Researcher: The site on ApaG, the Co2+/Mg2+ efflux protein from Marinagarivorans algicola, mixes greasy side chains, exposed strand backbone and charged groups. How does a nanobody cover the greasy parts without burying a polar group unpaired?

The target sequence is MSDPTSAKDETTALSQAVTVSVQTRFLAEQSQPRANRFVYSYEITISNNSLVPVQLLHRHWLITEEADAPHPPSTQKVDGPGVIGQQPVIQPQQHYRYASGAVITTPIGTMTGHYDMQTLEGLSFKVSIPTFALIQAHKLH

The starting nanobody is QVQLVESGGGLVQVGGSLRLSCVVSGSTIVGFTMGWYRQAPGKRREMVADILSDDNTNYAGSVKGRFTISRDNAKKTSYLQMNNVKPEDTGVYYCRLAMLRDYWGQGTQVTVSS

Backbone model:
């Protein structure tokens, strides 16, 4: 029987060693603001700074859209296997980069969430995704 | 709403060629992964090909060298060119757009006959 405290220490260490960075872009040519369609791309880099291979199994997103009268604020969750149809295995000291996108119905929103990850030996852990804004650059003023 | 509609399926002779199309409405496809999957009766849906956000492509080993995935961003369309088809290529072919959500088409039947 493995020590439950030791397993928790391993998962905490793995969760801290796998980091996520995000860059976003408003896709003006694909957006239709008059039809309440605001398209953003986001590029995610997942860096495995641990000593073991890890596999991304599931994504979990919380998307919040800010109010834009007469449109109320909204929140939605998206959960699914993998990212972009992939469940990548990320080797120690390597990274995995992918791009995807979101369509929101107000000009501004936020995204946050986590990935469910697993070592090849079957140890499960979560990796947080830092909260980031879906916002056009000129609206930052 | 994002919708994917496959077309171009049908009957094709062994060794022949067929081109599948997938038209996307309600979203761009620029910079996003699109894919083609297939399902034979009684079997699991399997990946056939995908074209990633950076335009790199991947193929299942069983179709490599025979099938080609491509896209036309202006037409919001993904294509699967199927050459030198074999009986094991028979099945329903599904288009996929991978964004925050996964979007799937309704499927188009491909039947390879001798």
């Amino acid at each position: 029987m493995s020590d439950p405290t030791s397993a928790k220490d391993e998962t905490t260490a793995l969760s801290q060693a796998v980091t996520v960075s995000v860059q976003t872009r408003f896709l003006a040519e694909q957006s239709q603001p008059r039809a309440n369609r605001f398209v953003y791309s986001y590029e995610i880099t997942i860096s495995n700074n641990s000593l073991v291979p890890v596999q991304l199994l599931h994504r979990h997103w919380l998307i919040t859209e800010e109010a834009d009268a007469p449109h109320p604020p909204s929140t939605q969750k998206v959960d699914g296997p993998g990212v972009i149809g992939q469940q990548p295995v990320i080797q120690p000291q390597q990274h995995y980069r992918y791009a995807s996108g979101a369509v929101i119905t107000t000009p501004i929103g936020t995204m946050t969430g986590h990935y469910d990850m697993q070592t090849l030996e079957g140890l499960s852990f979560k990796v947080s995704i830092p909260t980031f804004a879906l916002i056009q650059a000129h609206k930052l003023h | 709403q994002v919708q994917l509609v496959e077309s171009g399926g049908g009957l094709v002779q062994v060794g022949g060629s067929l081109r599948l199309s997938c038209v996307v409405s309600g979203s761009t496809i620029v910079g996003f992964t699109m894919g083609w999957y297939r399902q034979a009766p009684g079997k699991r849906r399997e990946m056939v090909a995908d074209i990633l956000s950076d335009d790199n492509t991947n193929y299942a080993g069983s179709v490599k060298g025979r099938f080609t995935i491509s896209r036309d961003n202006a037409k919001k369309t993904s294509y699967l060119q199927m050459n030198n088809v074999k009986p094991e290529d028979t099945g329903v072919y599904y288009c996929r757009l991978a964004m925050l959500r996964d979007y799937w088409g309704q499927g188009t039947q491909v039947t390879v006959s001798s």

Modeller: All structures and binding effects here come from prediction, not from the bench. Numbering runs sequentially along each chain, without an antibody scheme. Each variant is built on the best design so far, the incumbent, and judged against it.

Researcher: What does the binder edit R96K, in CDR3, do?

Modeller: It is predicted to boost binding and becomes the incumbent. Arginine grazes target I84 and G85, while lysine keeps the positive charge and grazes only G85. Such faint contacts do not explain the gain.

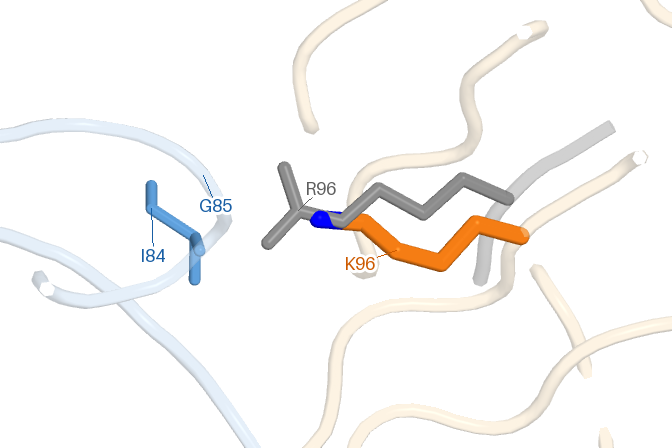
R96K beside target I84 and G85, with the old side chain gray, the new one orange and target residues blue. In every panel, a dashed line is a polar contact in that particular model; the text goes by what most predictions agree on, which may be fewer bonds.

Researcher: And F32W, in CDR1?

Modeller: That is predicted to be neutral, so F32 stays. Phenylalanine rests against target L27, S100 and G101. Tryptophan keeps those contacts, reaches target S41 and hydrogen bonds to target Q30. There seems to be room for a larger ring, but no reward.

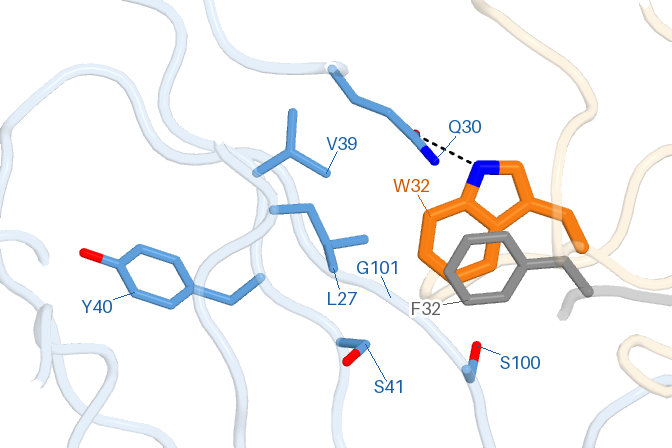
F32W among target L27, Q30, S41, S100 and G101.

Researcher: What about S27A in CDR1 with Y103K in CDR3?

Modeller: The pair is predicted to bind far more weakly and is dropped. Binder S27 only brushes target Q30 and R37, and Y103 brushes target V103. The variant has no reliable pose, so neither edit can be singled out.

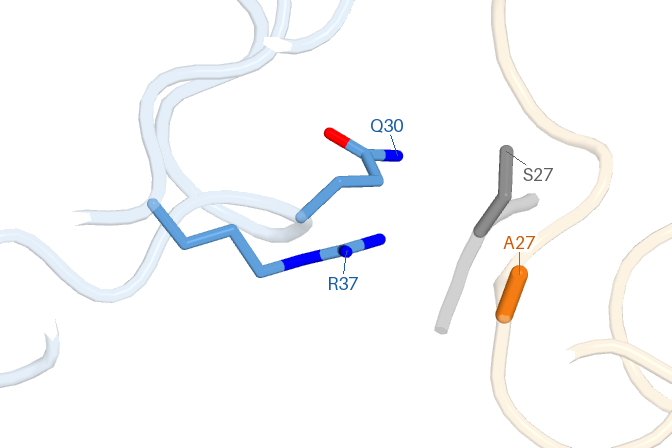
S27A near target Q30 and R37.

Researcher: Suppose F32L comes with K96R?

Modeller: Expect a much weaker binder, so the incumbent stands. No dependable complex emerges. Because K96R restores the original residue, this variant differs from the start only by F32L. That suggests leucine cannot replace a flat aromatic ring against target S100 and G101.

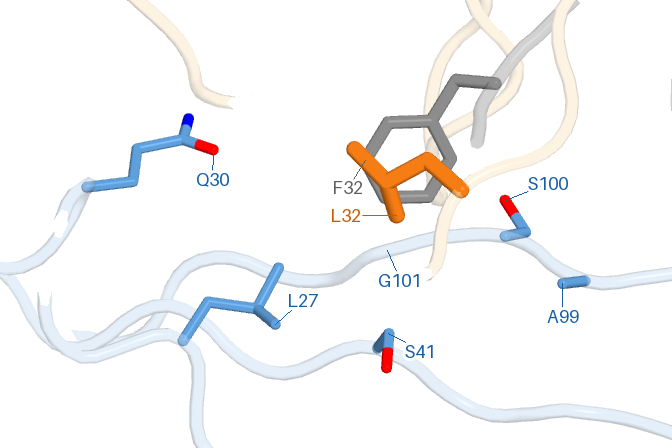
F32L with target L27, S100 and G101.

Researcher: How does L100P fare in CDR3?

Modeller: It is predicted to bind more tightly and is carried forward. Leucine contacts target W61, I63, V78, A102 and M111, with backbone hydrogen bonds to target R59, S100 and G101. Proline, which has no amide hydrogen, keeps only the bond to R59 and nestles against target Y42, I63, G101, A102 and M111.

Binder M99 also loses its backbone bond to target S100, while binder T28 and V30 gain contacts with target Q30. Proline may repay the lost bonds by stiffening the loop while still filling the hydrophobic patch.

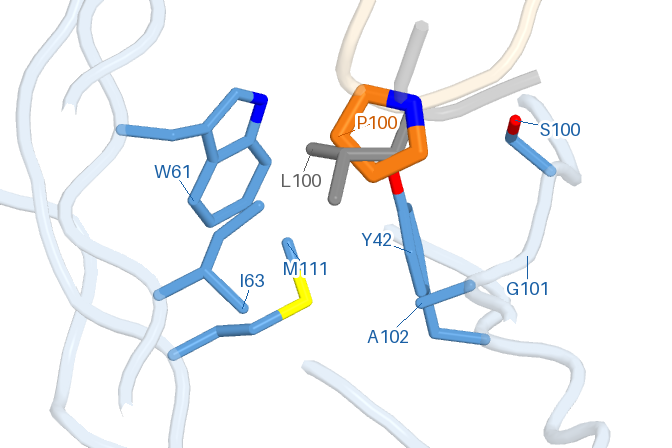
L100P among target Y42, W61, I63, G101, A102 and M111.

Researcher: What happens with V30D in CDR1 and D54F in CDR2?

Modeller: Together they are predicted to diminish binding sharply, and are not kept. Binder V30 lies against target Q30, whereas D54 has no lasting partner. With no trustworthy pose, this variant cannot say which edit is responsible.

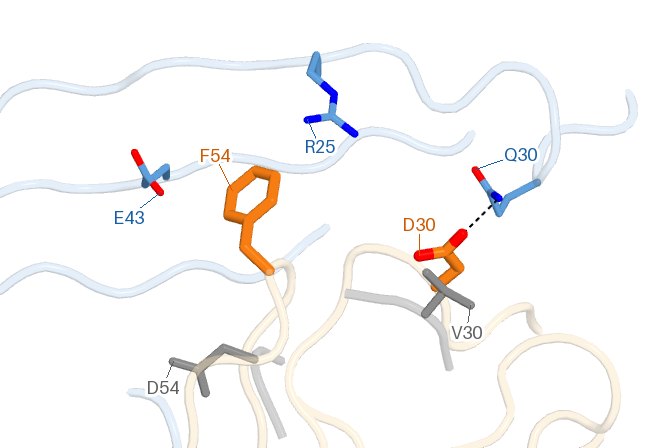
V30D and D54F with target R25, Q30 and E43.

Researcher: And T28I in CDR1 alongside K96R?

Modeller: This variant is expected to be a stronger binder and takes over as incumbent. Isoleucine gives up threonine's hydrogen bond to target Q30 but still leans on it. The restored R96 sits near target R59, a like charge, while binder K76 is no longer close to target R37. One possible repulsion replaces another, and neither edit can claim the credit alone.

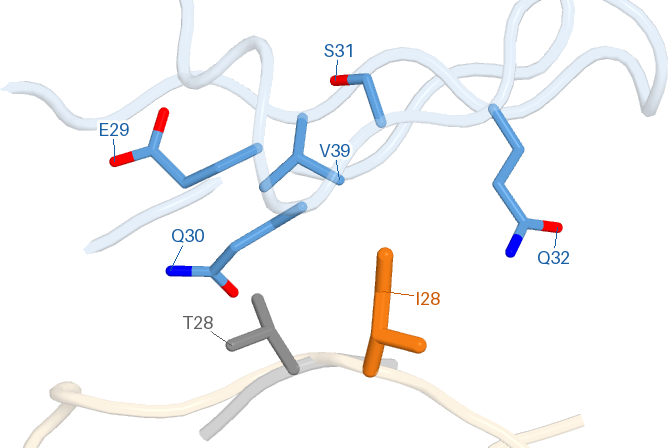
T28I near target E29, Q30, S31 and Q32.

Researcher: What of I28D with the CDR3 edit A98R?

Modeller: They are predicted to be strongly deleterious, so both are discarded. In the incumbent, I28 touches target Q30, and A98 touches target I84 and bonds through its backbone to target S100. The variant cannot be placed with confidence. Arginine might be repelled by target R59, or aspartate might suit position 28 poorly.

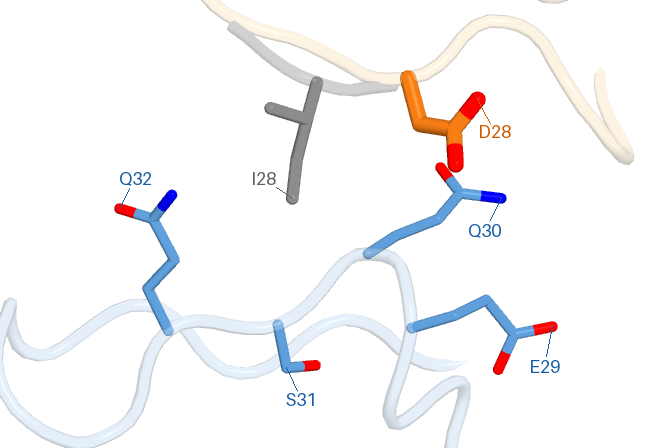
I28D near target E29, Q30, S31 and Q32, with the variant laid onto the earlier design's pose.

Researcher: How about S53K, in CDR2?

Modeller: Binding is predicted to be much weaker, and serine stays. It only skims target A99, yet lysine leaves no convincing pose. A long, charged side chain may not fit there.

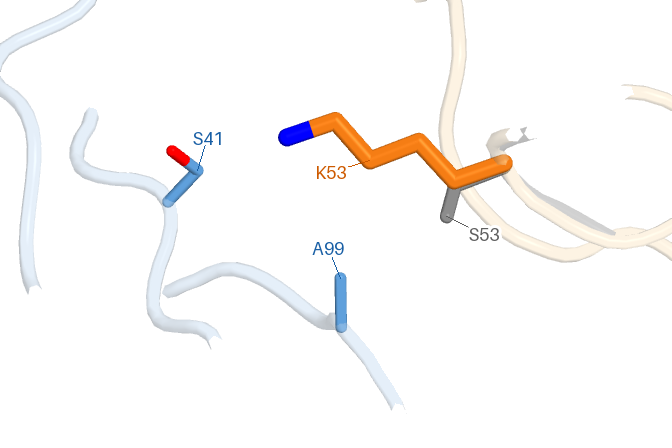
S53K near target S41 and A99.

Researcher: And D102R, in CDR3?

Modeller: It is predicted to diminish binding greatly and is rejected. Aspartate forms a salt bridge with target R59, and the arginine variant has no settled pose. The likely reason is that reversing the charge turns attraction into repulsion.

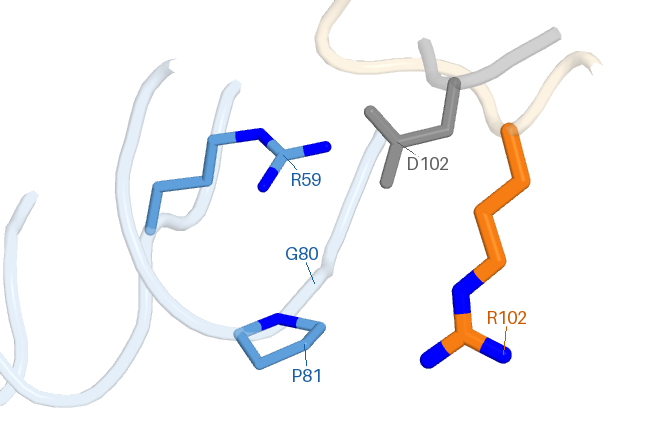
D102R with target R59, G80 and P81, the variant laid onto the earlier design's pose.

Researcher: What does N58D do in CDR2?

Modeller: The variant is expected to be a weaker binder, so N58 remains. Asparagine lightly touches target Q86, while aspartate has no steady partner. Further off, binder S27 gains contact with target R37 and I28 loses target Q30. These shifts offer no clear cause.

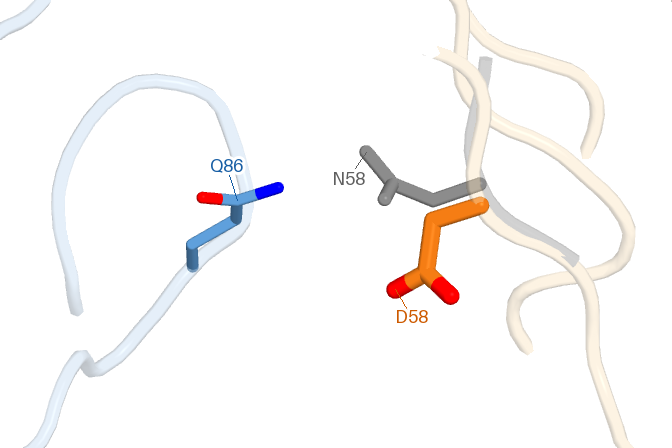
N58D beside target Q86.

Researcher: What about A98E?

Modeller: It is predicted to be beneficial and joins the incumbent. Glutamate keeps alanine's contact with target I84 and its backbone bond to target S100. It also lies along target R59 and V83, forms a salt bridge with R59 and hydrogen bonds to the backbone of I84. Binder I28 loses contact with target Q30. The gain plausibly comes from a carboxylate reaching both a positive charge and a backbone donor.

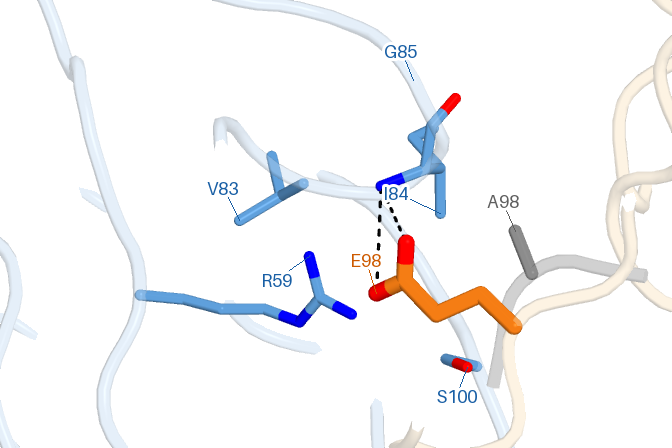
A98E among target R59, V83, I84, G85 and S100.

Researcher: And D54F by itself?

Modeller: It is predicted to bind far more weakly and is left out. Aspartate has no regular target contact, and phenylalanine merely grazes target E43. The contacts leave the loss unexplained, though aspartate may help shape CDR2.

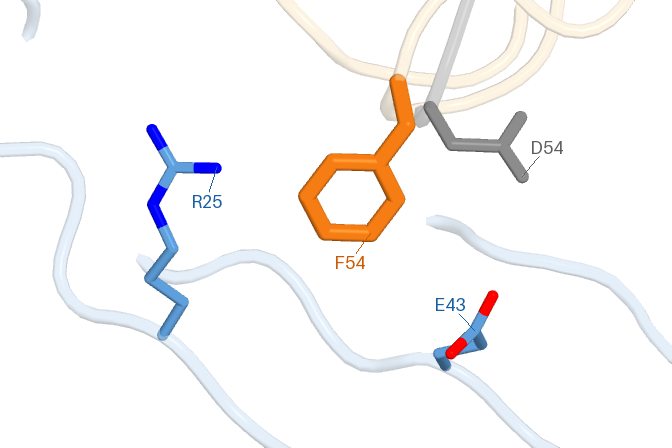
D54F near target R25 and E43, with the old binder laid onto the new pose.

Researcher: And V30D by itself?

Modeller: A much weaker binder is expected, so valine is retained. In this incumbent its backbone hydrogen bonds to target Q30. Aspartate also bonds to Q30 and presses against it, and binder I28 regains Q30, but F32 loses target S41. Stripping water from the new charge may cost more than these contacts return.

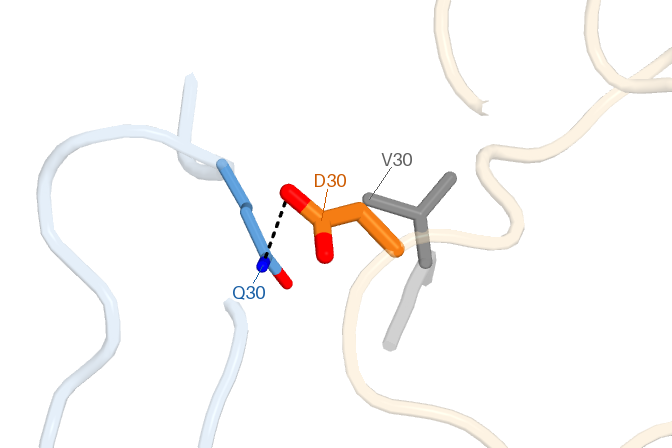
V30D beside target Q30.

Researcher: How does L52I fare in CDR2?

Modeller: It is predicted to be highly deleterious, and leucine stays. Leucine brushes target I84 and Q86, and isoleucine only I84. That seems too little to explain the loss, so branching nearer the backbone may disturb the loop.

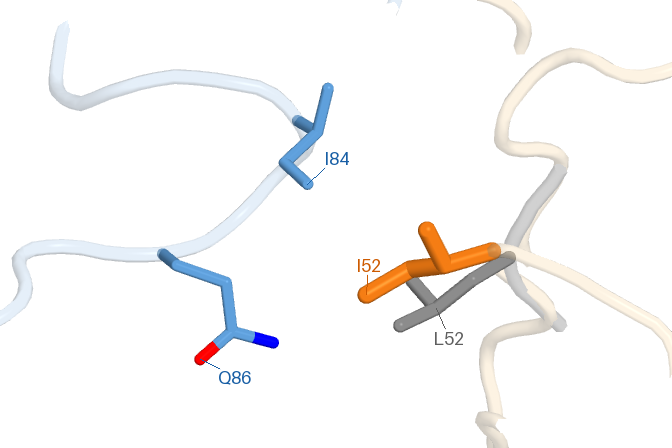
L52I near target I84 and Q86.

Researcher: What about G31Y, in CDR1?

Modeller: Predicted binding is far weaker, so the incumbent holds. Neither residue makes steady target contact, but neighbouring V30 loses its backbone bond to target Q30. Glycine may allow a loop shape that tyrosine resists.

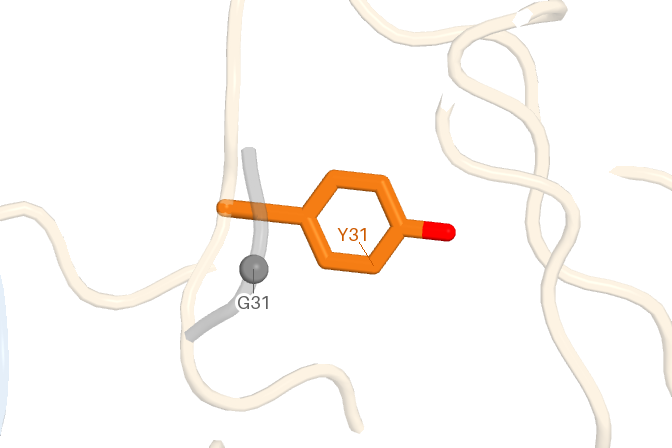
G31Y with the old binder laid onto the new pose and no target residue close enough to draw.

Researcher: And T33S, in CDR1?

Modeller: That edit is predicted to be neutral, and T33 is kept. Both residues rest on target I84, so threonine's methyl group appears dispensable.

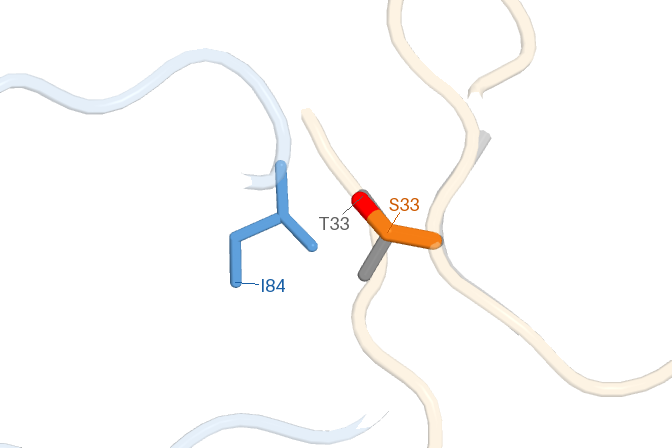
T33S against target I84.

Researcher: Which design comes out best?

Modeller: The one carrying T28I, A98E and L100P, with position 96 back at arginine. It is predicted to bind far more tightly than the start, with a confidently modelled interface.

Its sequence is QVQLVESGGGLVQVGGSLRLSCVVSGSIIVGFTMGWYRQAPGKRREMVADILSDDNTNYAGSVKGRFTISRDNAKKTSYLQMNNVKPEDTGVYYCRLEMPRDYWGQGTQVTVSS

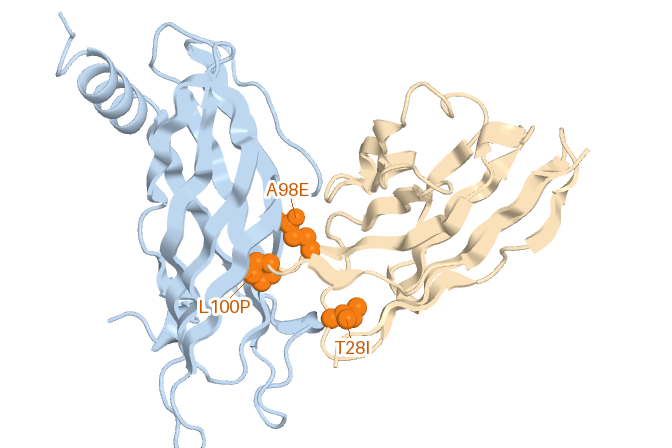
The final complex, with the target pale blue, the binder pale orange and side chains that differ from the start as orange spheres.

Researcher: So what does this target want from a binder?

Modeller: The predictions favor a CDR3 that combines acidic and hydrophobic contacts. Binder E98 and D102 both pair with target R59, which may offset the nearby binder R96. P100 covers target I63, A102 and M111, M99 lies on target G101, and R101 hydrogen bonds to target Q76 and the backbone of K77.

In CDR1, they favor an aromatic ring at binder position 32, over target S100 and G101, and threonine or serine at 33, against target I84. Binder S27, I28 and V30 add hydrogen bonds to target R37 and Q30.

They disfavor arginine at binder position 102, aspartate at 30 or 58, lysine at 53, isoleucine at 52 and bulky rings at 31 or 54. Several of those positions hardly touch the target, so a lack of contacts does not make a residue safe to change.